The target was the biotin carboxyl carrier protein of acetyl-CoA carboxylase from Myxococcota, possibly a single domain of it: MSASIEALLSGEEIRAPEPGFFRLLVAADHLVAPGDTIGELEVLGRTIKITAPRITGLVKLVPGPALARRPVAYGEPLFRVATDLAIASAGAAAASQTSAAAEHGLVFRAPTSGRFYGRPTPDKPAFVSVGAEIGAGTTVCLLEVMKTFHRVTYGGHDVPPRAKVREVLVADGADVNQGDALLALEPIA

The starting design was a 67-residue minibinder: NLTIDELEYILMYLEEQIDVNEMKLGYLKARGGKEAEEMMKETIKDLKTYREEYKKYKAMYEEALSQ

A model of the two together, with the target as the first chain:
Amino acid sequence: MSASIEALLSGEEIRAPEPGFFRLLVAADHLVAPGDTIGELEVLGRTIKITAPRITGLVKLVPGPALARRPVAYGEPLFRVATDLAIASAGAAAASQTSAAAEHGLVFRAPTSGRFYGRPTPDKPAFVSVGAEIGAGTTVCLLEVMKTFHRVTYGGHDVPPRAKVREVLVADGADVNQGDALLALEPIA
Amino acid sequence: NLTIDELEYILMYLEEQIDVNEMKLGYLKARGGKEAEEMMKETIKDLKTYREEYKKYKAMYEEALSQ
């Protein structure tokens, strides 16, 4: 039996469940459903199948390198899944997101549920601070998921490539749910 | 047969795991208690494995570069 791991899901965005060499195994506009094999991760010379999370729809490629094997970080966007039913629901979801955005503006959200830690160790400075400029790949926090710690980096479709941190919305040691706002952001002028 | 690119990524992966697990130890030490102590034992064991693997793949990488 080959090892497999379910990809992370944030809205309609499929994200890497572990760091490794990622290879996409589905083509643009191909239909995927929960449990389908969508890619492979190579980790320490082992190949792990990546399976689709609970979402059904058509593959939309994320801008980036060709479909050759490439390195990815934990939580890095792999591709999006567009759903016909989600288009109608996206109208309602967009209204809901607009309300949330109005409360906090631009936000960076948790890629999974877990316990939030905003600093490398309790006695060190936070990874990001209010007023700091951050960009793709900047460490935002650690998330403790069960017994495993994961480094979470800034990025994704819902945020600009670079932003200024306006506020850190979660205290160290707090539990977060997937999609919870972690950082309030300001666009860079 | 591992390519230079594959070796570079394995080393990057191992560096990431070492760094994250060292940070984990810091949080477990601060948390304290019986469960945290058990998790620290496992984490120390994992770190030993990752560091040993890093040495191994680092040597392979350096050998590959020298050719």
């Amino acid at each position: 039996m080959s090892a497999s791991i379910e990809a992370l899901l944030s809205g309609e965005e499929i994200r890497a469940p572990e760091p490794g060499f990622f290879r996409l195994l589905v083509a643009a506009d191909h239909l995927v459903a929960p449990g389908d094999t969508i890619g492979e991760l190579e980790v320490l010379g082992r190949t792990i199948k990546i399976t689709a999370p609970r979402i059904t729809g058509l593959v939309k490629l994320v801008p980036g390198p060709a479909l050759a094997r490439r390195p990815v970080a934990y939580g890095e966007p792999l591709f999006r899944v567009a759903t016909d039913l989600a288009i109608a629901s996206a109208g309602a979801a967009a209204a809901s997101q607009t309300s949330a955005a109005a409360e906090h503006g631009l936000v960076f959200r948790a890629p999974t549920s877990g316990r939030f830690y905003g600093r490398p160790t309790p006695d060190k400075p936070a990874f990001v601070s209010v007023g700091a400029e951050i960009g793709a790949g900047t460490t935002v926090c650690l998330l403790e998921v069960m017994k495993t710690f994961h480094r979470v980096t800034y990025g994704g479709h819902d945020v600009p490539p670079r932003a200024k941190v306006r506020e850190v919305l979660v205290a160290d040691g707090a539990d977060v749910n997937q999609g919870d706002a972690l950082l309030a952001l300001e666009p860079i002028a | 047969n591992l390519t230079i690119d594959e070796l570079e990524y394995i080393l990057m992966y191992l560096e990431e795991q070492i760094d994250v697990n060292e940070m984990k130890l810091g949080y477990l030490k601060a948390r304290g208690g019986k469960e945290a102590e058990e998790m620290m034992k496992e984490t120390i064991k994992d770190l030993k494995t990752y560091r040993e693997e890093y040495k191994k793949y680092k040597a392979m990488y350096e050998e590959a570069l020298s050719q």

The binder lay against the target mainly through its first helix. Near one end, its Glu6, Tyr9 and Tyr13 met a target patch including Pro19, Phe21 and Arg69. Further along, its Glu16 and Asp19 paired with target Arg151, while its Val20, Met23, Lys24 and Tyr27 covered a surface formed by target Phe149, Leu142 and the Arg119–Pro122 loop. Every structure and binding outcome described here was computed, not measured.

## Mutant 1: Asp5Ser and Tyr27Phe

This pair was predicted to weaken binding greatly, and no reliable pose emerged. Binder Asp5 had only grazed target Phe21, whereas Tyr27 had packed against seven target residues and hydrogen-bonded to the Arg119 backbone. Removal of the tyrosine hydroxyl was a plausible cause, although the mutations were not tested separately.

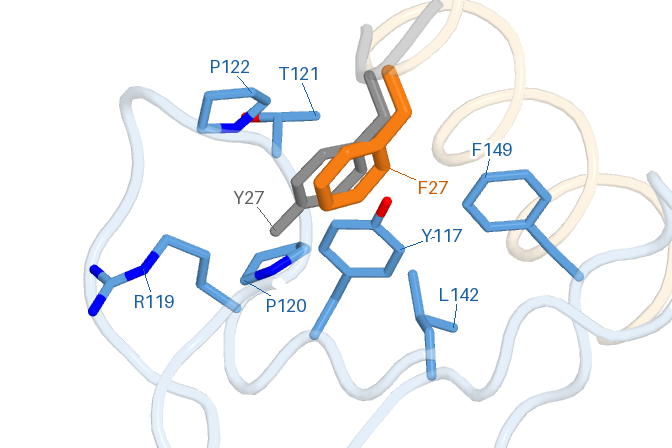
Tyr27Phe beside target Tyr117, Arg119–Pro122, Leu142 and Phe149, with the old side chain gray, the new one orange and target residues blue. Only one of the repeated predictions is pictured each time, with dashes for its possible hydrogen bonds; the text counts only contacts that most of the models share.

## Mutant 2: Val20Thr and Arg31Ile

Predicted binding was sharply reduced, leaving the binder's position uncertain. Threonine put a polar group where valine had rested on target Phe149. Isoleucine could reproduce neither the arginine's salt bridge with target Glu144 nor its hydrogen bond to Tyr117. Either loss might have been responsible.

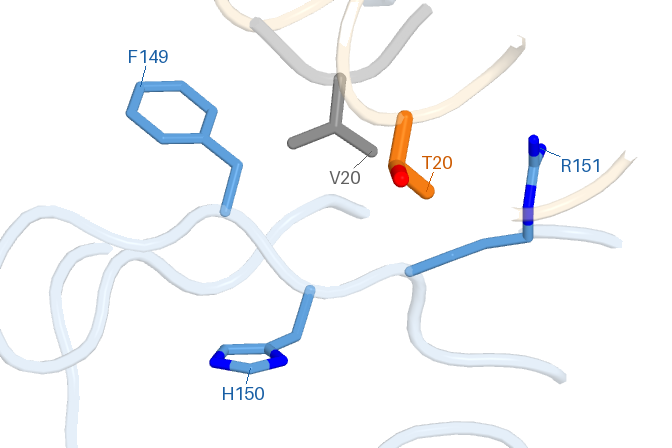
Val20Thr near target Phe149, His150 and Arg151.

## Mutant 3: Tyr9Gly

Predicted binding was essentially unchanged. The tyrosine had packed against target Gly20, Phe21 and Pro71 and hydrogen-bonded to the Val72 backbone; glycine merely brushed Phe21 and Pro71. Binder Tyr13 gained contact with target Gly20, perhaps compensating. The starting design remained the running best.

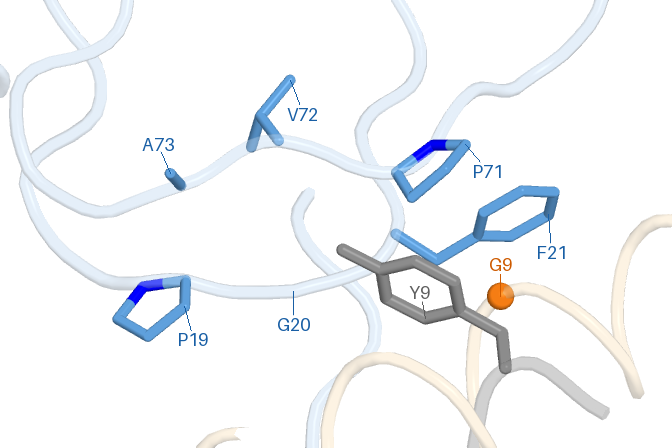
Tyr9Gly near target Pro19–Phe21 and Pro71–Ala73.

## Mutant 4: Glu16Phe

This mutation was computed to be highly unfavorable, and the binder could not be placed with confidence. The glutamate had both packed against target Arg151 and formed a salt bridge with it. Phenylalanine offered bulk without charge, suggesting that the ion pair helped anchor the helix.

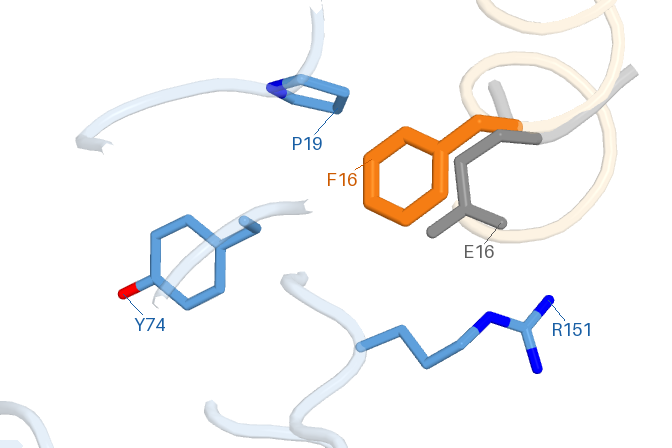
Glu16Phe, laid onto the earlier pose, near target Pro19, Tyr74 and Arg151.

## Mutant 5: Lys24Trp

The mutant came out behind in the prediction, without a dependable pose. Lysine had laid its flexible chain against target Phe149 and hydrogen-bonded to the Lys147 backbone. A broad, rigid indole probably could not do both in the same space.

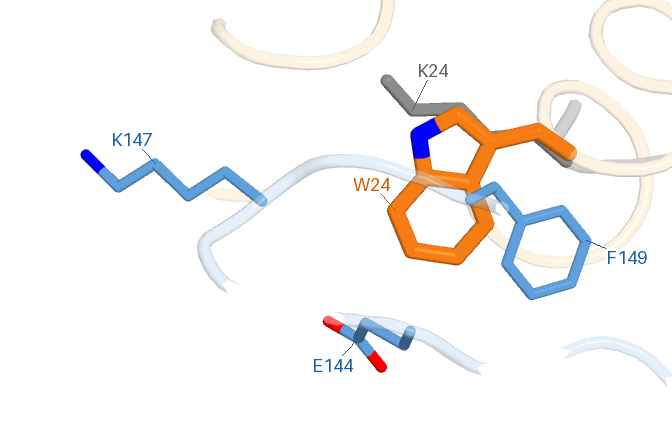
Lys24Trp near target Glu144, Lys147 and Phe149.

## Mutant 6: Leu2Arg

Leu2Arg was predicted to strengthen binding and became the running best. The leucine, in the binder's N-terminal loop, had made no lasting target contact, and arginine only skimmed target Pro65 and Ala68. The pose shifted, and binder Tyr13 left target Pro19. These contacts did not explain the gain.

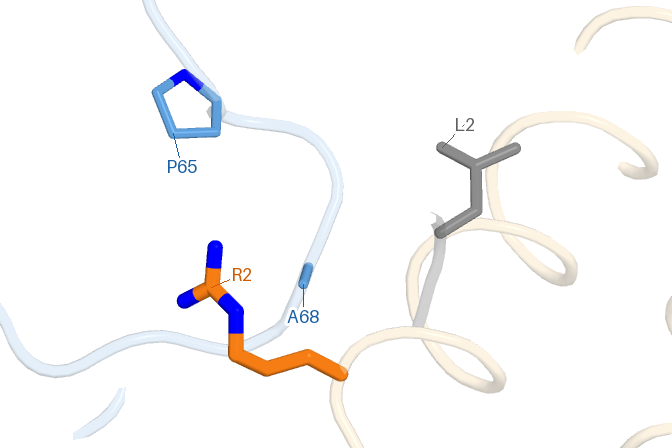
Leu2Arg near target Pro65 and Ala68, with the old binder laid onto the new pose.

## Mutant 7: Lys24Arg

Predicted binding was drastically reduced, and no trustworthy pose remained. Arginine kept the positive charge, so charge alone was insufficient. Since tryptophan had also fared poorly, the space beside target Phe149 and the Lys147 backbone appeared to suit lysine's slender chain and compact tip better than a wide, flat group.

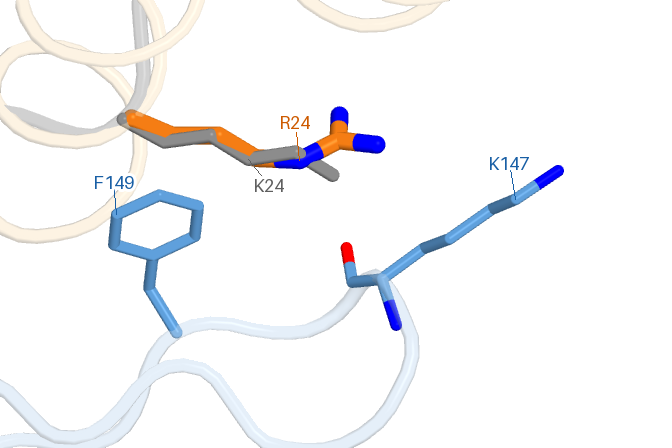
Lys24Arg, laid onto the earlier pose, near target Lys147 and Phe149.

## Mutant 8: Gln17Lys and Tyr27Trp

Together these came out ahead in the prediction, and both were carried forward. Glutamine had lightly touched target Ala28 and Asp29; lysine hydrogen-bonded to the target Asp84 backbone. Tryptophan kept most of the tyrosine's packing and its bond to the target Arg119 backbone, gave up Leu142, reached Asp172 and added a backbone hydrogen bond with Pro120. Binder Ala30 also settled against target Pro122, although binder Arg31 came near the like-charged target Arg115. The added hydrogen bonds may have helped, but this mutant could not apportion the credit.

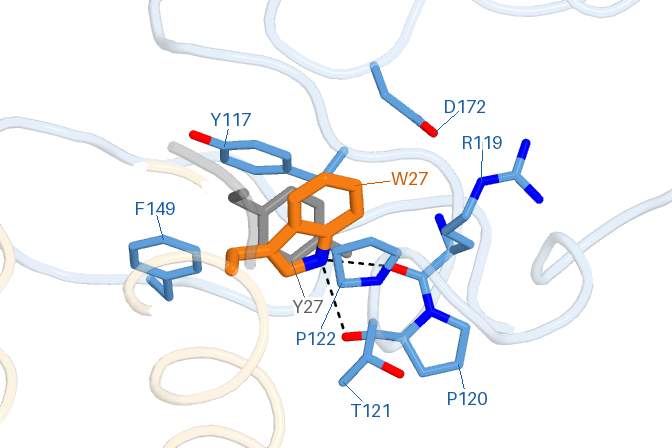
Tyr27Trp among target Tyr117, Arg119–Pro122, Phe149 and Asp172.

## Mutant 9: Tyr13Leu

The prediction showed no appreciable change, so tyrosine was retained. In the running best, it packed against target Thr56, Gly57 and Leu85 and hydrogen-bonded to the Thr83 backbone. With leucine the pose shifted, and the side chain rested on target Pro19 and Gly20. This end of the helix seemed able to exchange partners at little cost.

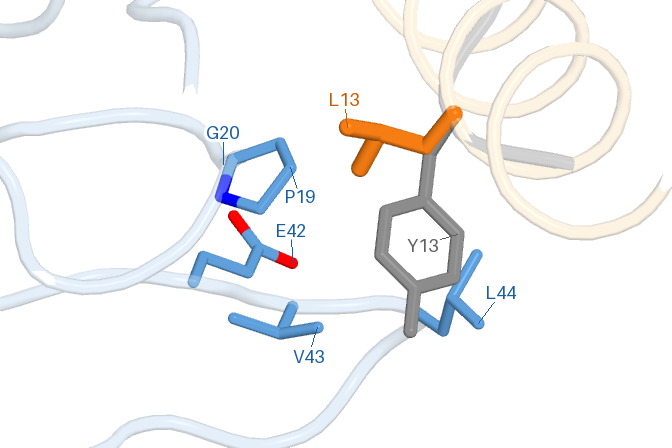
Tyr13Leu near target Pro19, Gly20 and Glu42–Leu44, with the old binder laid onto the new pose.

## Mutant 10: Lys45Tyr

This mutation in the binder's second helix was computed to be neutral and was not kept. Lysine had packed against target Asp29 and formed a salt bridge with it, while tyrosine found no steady partner. That ion pair apparently contributed little.

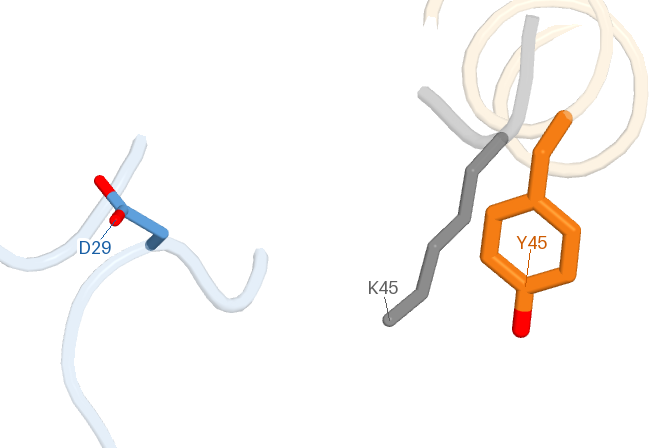
Lys45Tyr near target Asp29.

## Mutant 11: Leu14Phe and Arg31His

The combination was computed to be strongly unfavorable. The pose shifted, and binder position 14 exchanged target Leu31 for Leu44. Histidine packed against target Tyr117 and preserved the hydrogen bond to it, but lost the Glu144 salt bridge. That loss may have outweighed relief from the nearby charge of target Arg115, though Leu14Phe could also have been responsible.

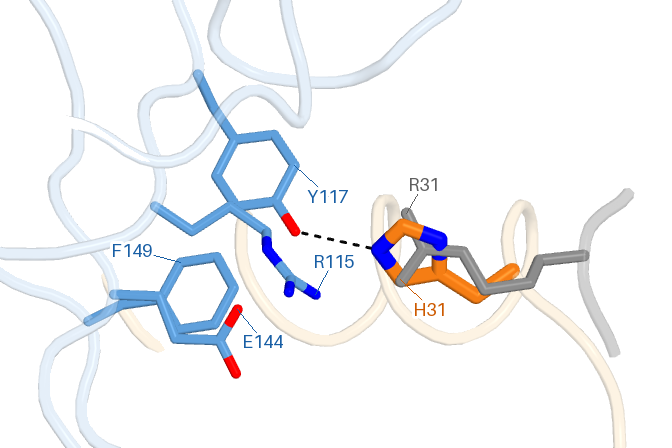
Arg31His near target Arg115, Tyr117, Glu144 and Phe149.

## Mutant 12: Glu16Tyr and Val20Met

Predicted binding was reduced. Tyrosine packed against target Leu85, Ala86 and Arg151 and hydrogen-bonded to the backbones of the latter two. Methionine touched target Leu142, His150 and Arg151 instead of Phe149, and binder Tyr9 and Ile10 also gained contacts. These additions apparently did not repay the lost Arg151 salt bridge, the lost Phe149 packing, or both.

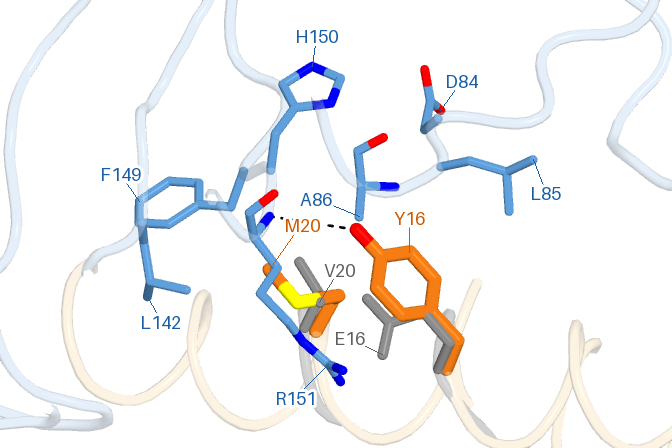
Glu16Tyr and Val20Met near target Asp84–Ala86, Leu142 and Phe149–Arg151.

## Mutant 13: Met60Glu

Predicted binding was improved, and Glu60 joined the running best. Neither side chain at this second-helix position made steady contact with the target. The pose nevertheless shifted: binder Glu6 packed against target Leu67 and Ala68, and binder Glu8 formed a salt bridge with target Arg23. The benefit was presumably indirect, and the contacts did not reveal how it arose.

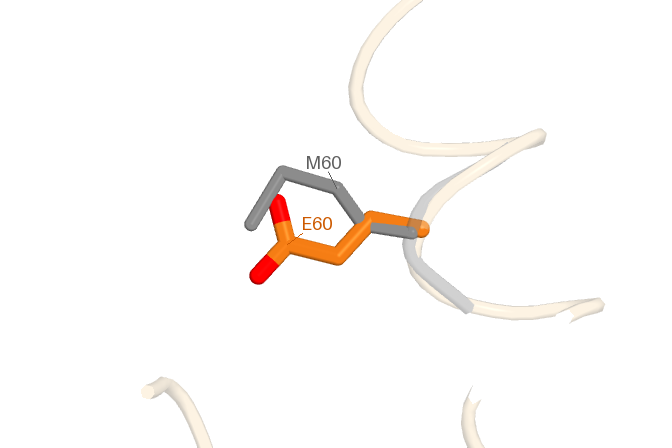
Met60Glu, with the old binder laid onto the new pose and no target residue close enough to be drawn.

## Mutant 14: Met23Arg

The mutant fell far behind in the prediction. Arginine touched the same target residues as methionine, namely Pro120, Phe127 and Leu142, but placing a charge against this nonpolar patch was probably costly. Farther away, binder Glu8, Tyr9 and Met12 lost their respective contacts with target Arg23, Val26 and Ala27.

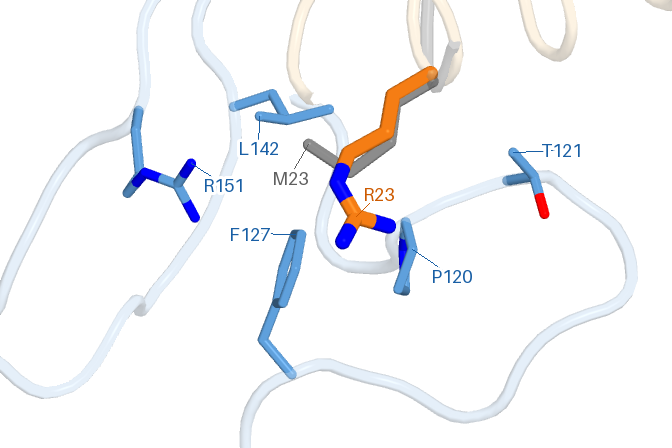
Met23Arg among target Pro120, Thr121, Phe127, Leu142 and Arg151.

## Mutant 15: Trp27Tyr

Restoring tyrosine was predicted to weaken binding severely. It regained target Leu142 and kept the hydrogen bond to the Arg119 backbone, but lost the bond to Pro120 and the packing against Arg119 and Asp172. Binder Glu16 also lost its salt bridge with target Arg151. This single reversal showed that tryptophan mattered in the running best, probably because its larger ring both covered the loop and bonded to it.

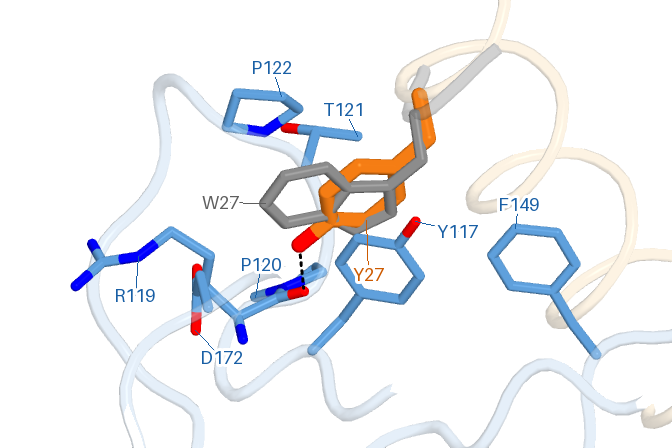
Trp27Tyr among target Tyr117, Arg119–Pro122, Phe149 and Asp172.

## Mutant 16: Val20Trp and Gly26Ile

These mutations were computed to be very unfavorable, and no convincing pose was found. Valine had fitted against target Phe149, and glycine had lain just within reach of target Thr121 and Pro122. Both replacements added considerable bulk, so crowding at either position was a reasonable explanation.

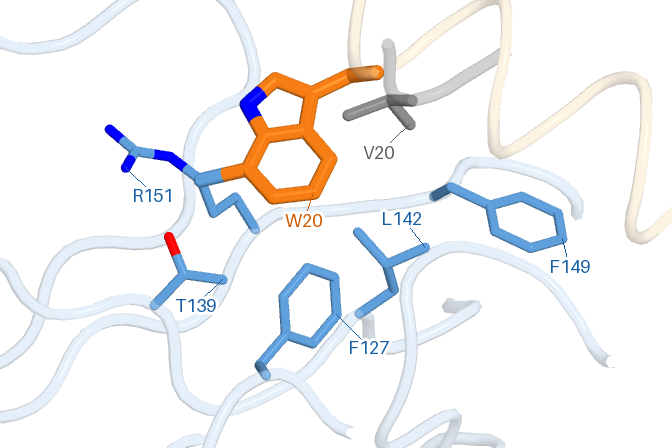
Val20Trp near target Phe127, Thr139, Leu142, Phe149 and Arg151.

## The final design

The best design overall carried Leu2Arg, Gln17Lys, Tyr27Trp and Met60Glu. It came out far ahead of the start in the prediction, with a confidently modelled interface.

Its sequence was: NRTIDELEYILMYLEEKIDVNEMKLGWLKARGGKEAEEMMKETIKDLKTYREEYKKYKAEYEEALSQ

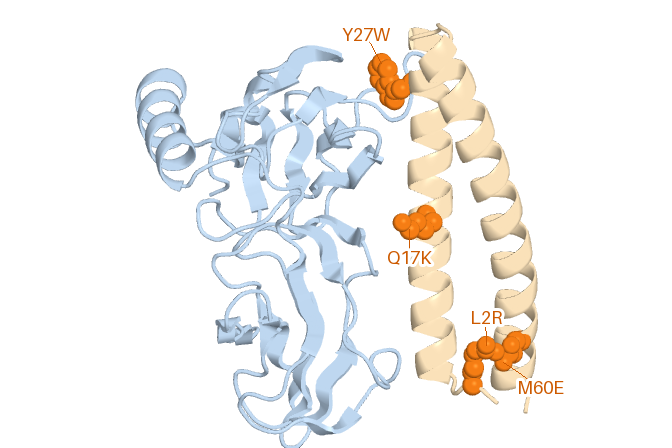
The final complex, with the target pale blue, the binder pale orange and the side chains that differ from the start as orange spheres.

The predictions favored a helix anchored on the target's Phe149 surface and Arg119–Pro122 loop. The preferred binder side chains were tryptophan at 27 for packing and hydrogen bonding to that loop, nonpolar methionine at 23 against target Pro120, Phe127 and Leu142, and lysine at 24 between target Phe149 and the Lys147 backbone. Charged partners flanked this core: binder Glu16 and Asp19 for target Arg151, and binder Arg31 for target Glu144. Keeping Arg31, Val20 and Gly26 was also favored, although each was changed only alongside another mutation.

Toward the helix's N-terminus, binder Tyr9, Met12 and Tyr13 finally rested on target Leu24–Ala28, while Glu8 and Lys17 paired with target Arg23 and Asp29. Contacts here varied between poses, and positions 9 and 13 had tolerated substitution in earlier designs. Arg2 and Glu60 were favored without any firm contact of their own. The changes to avoid, according to the predictions, were an aromatic ring in place of Glu16, a positive charge at 23, a broader side chain at 24 and a smaller ring in place of Trp27.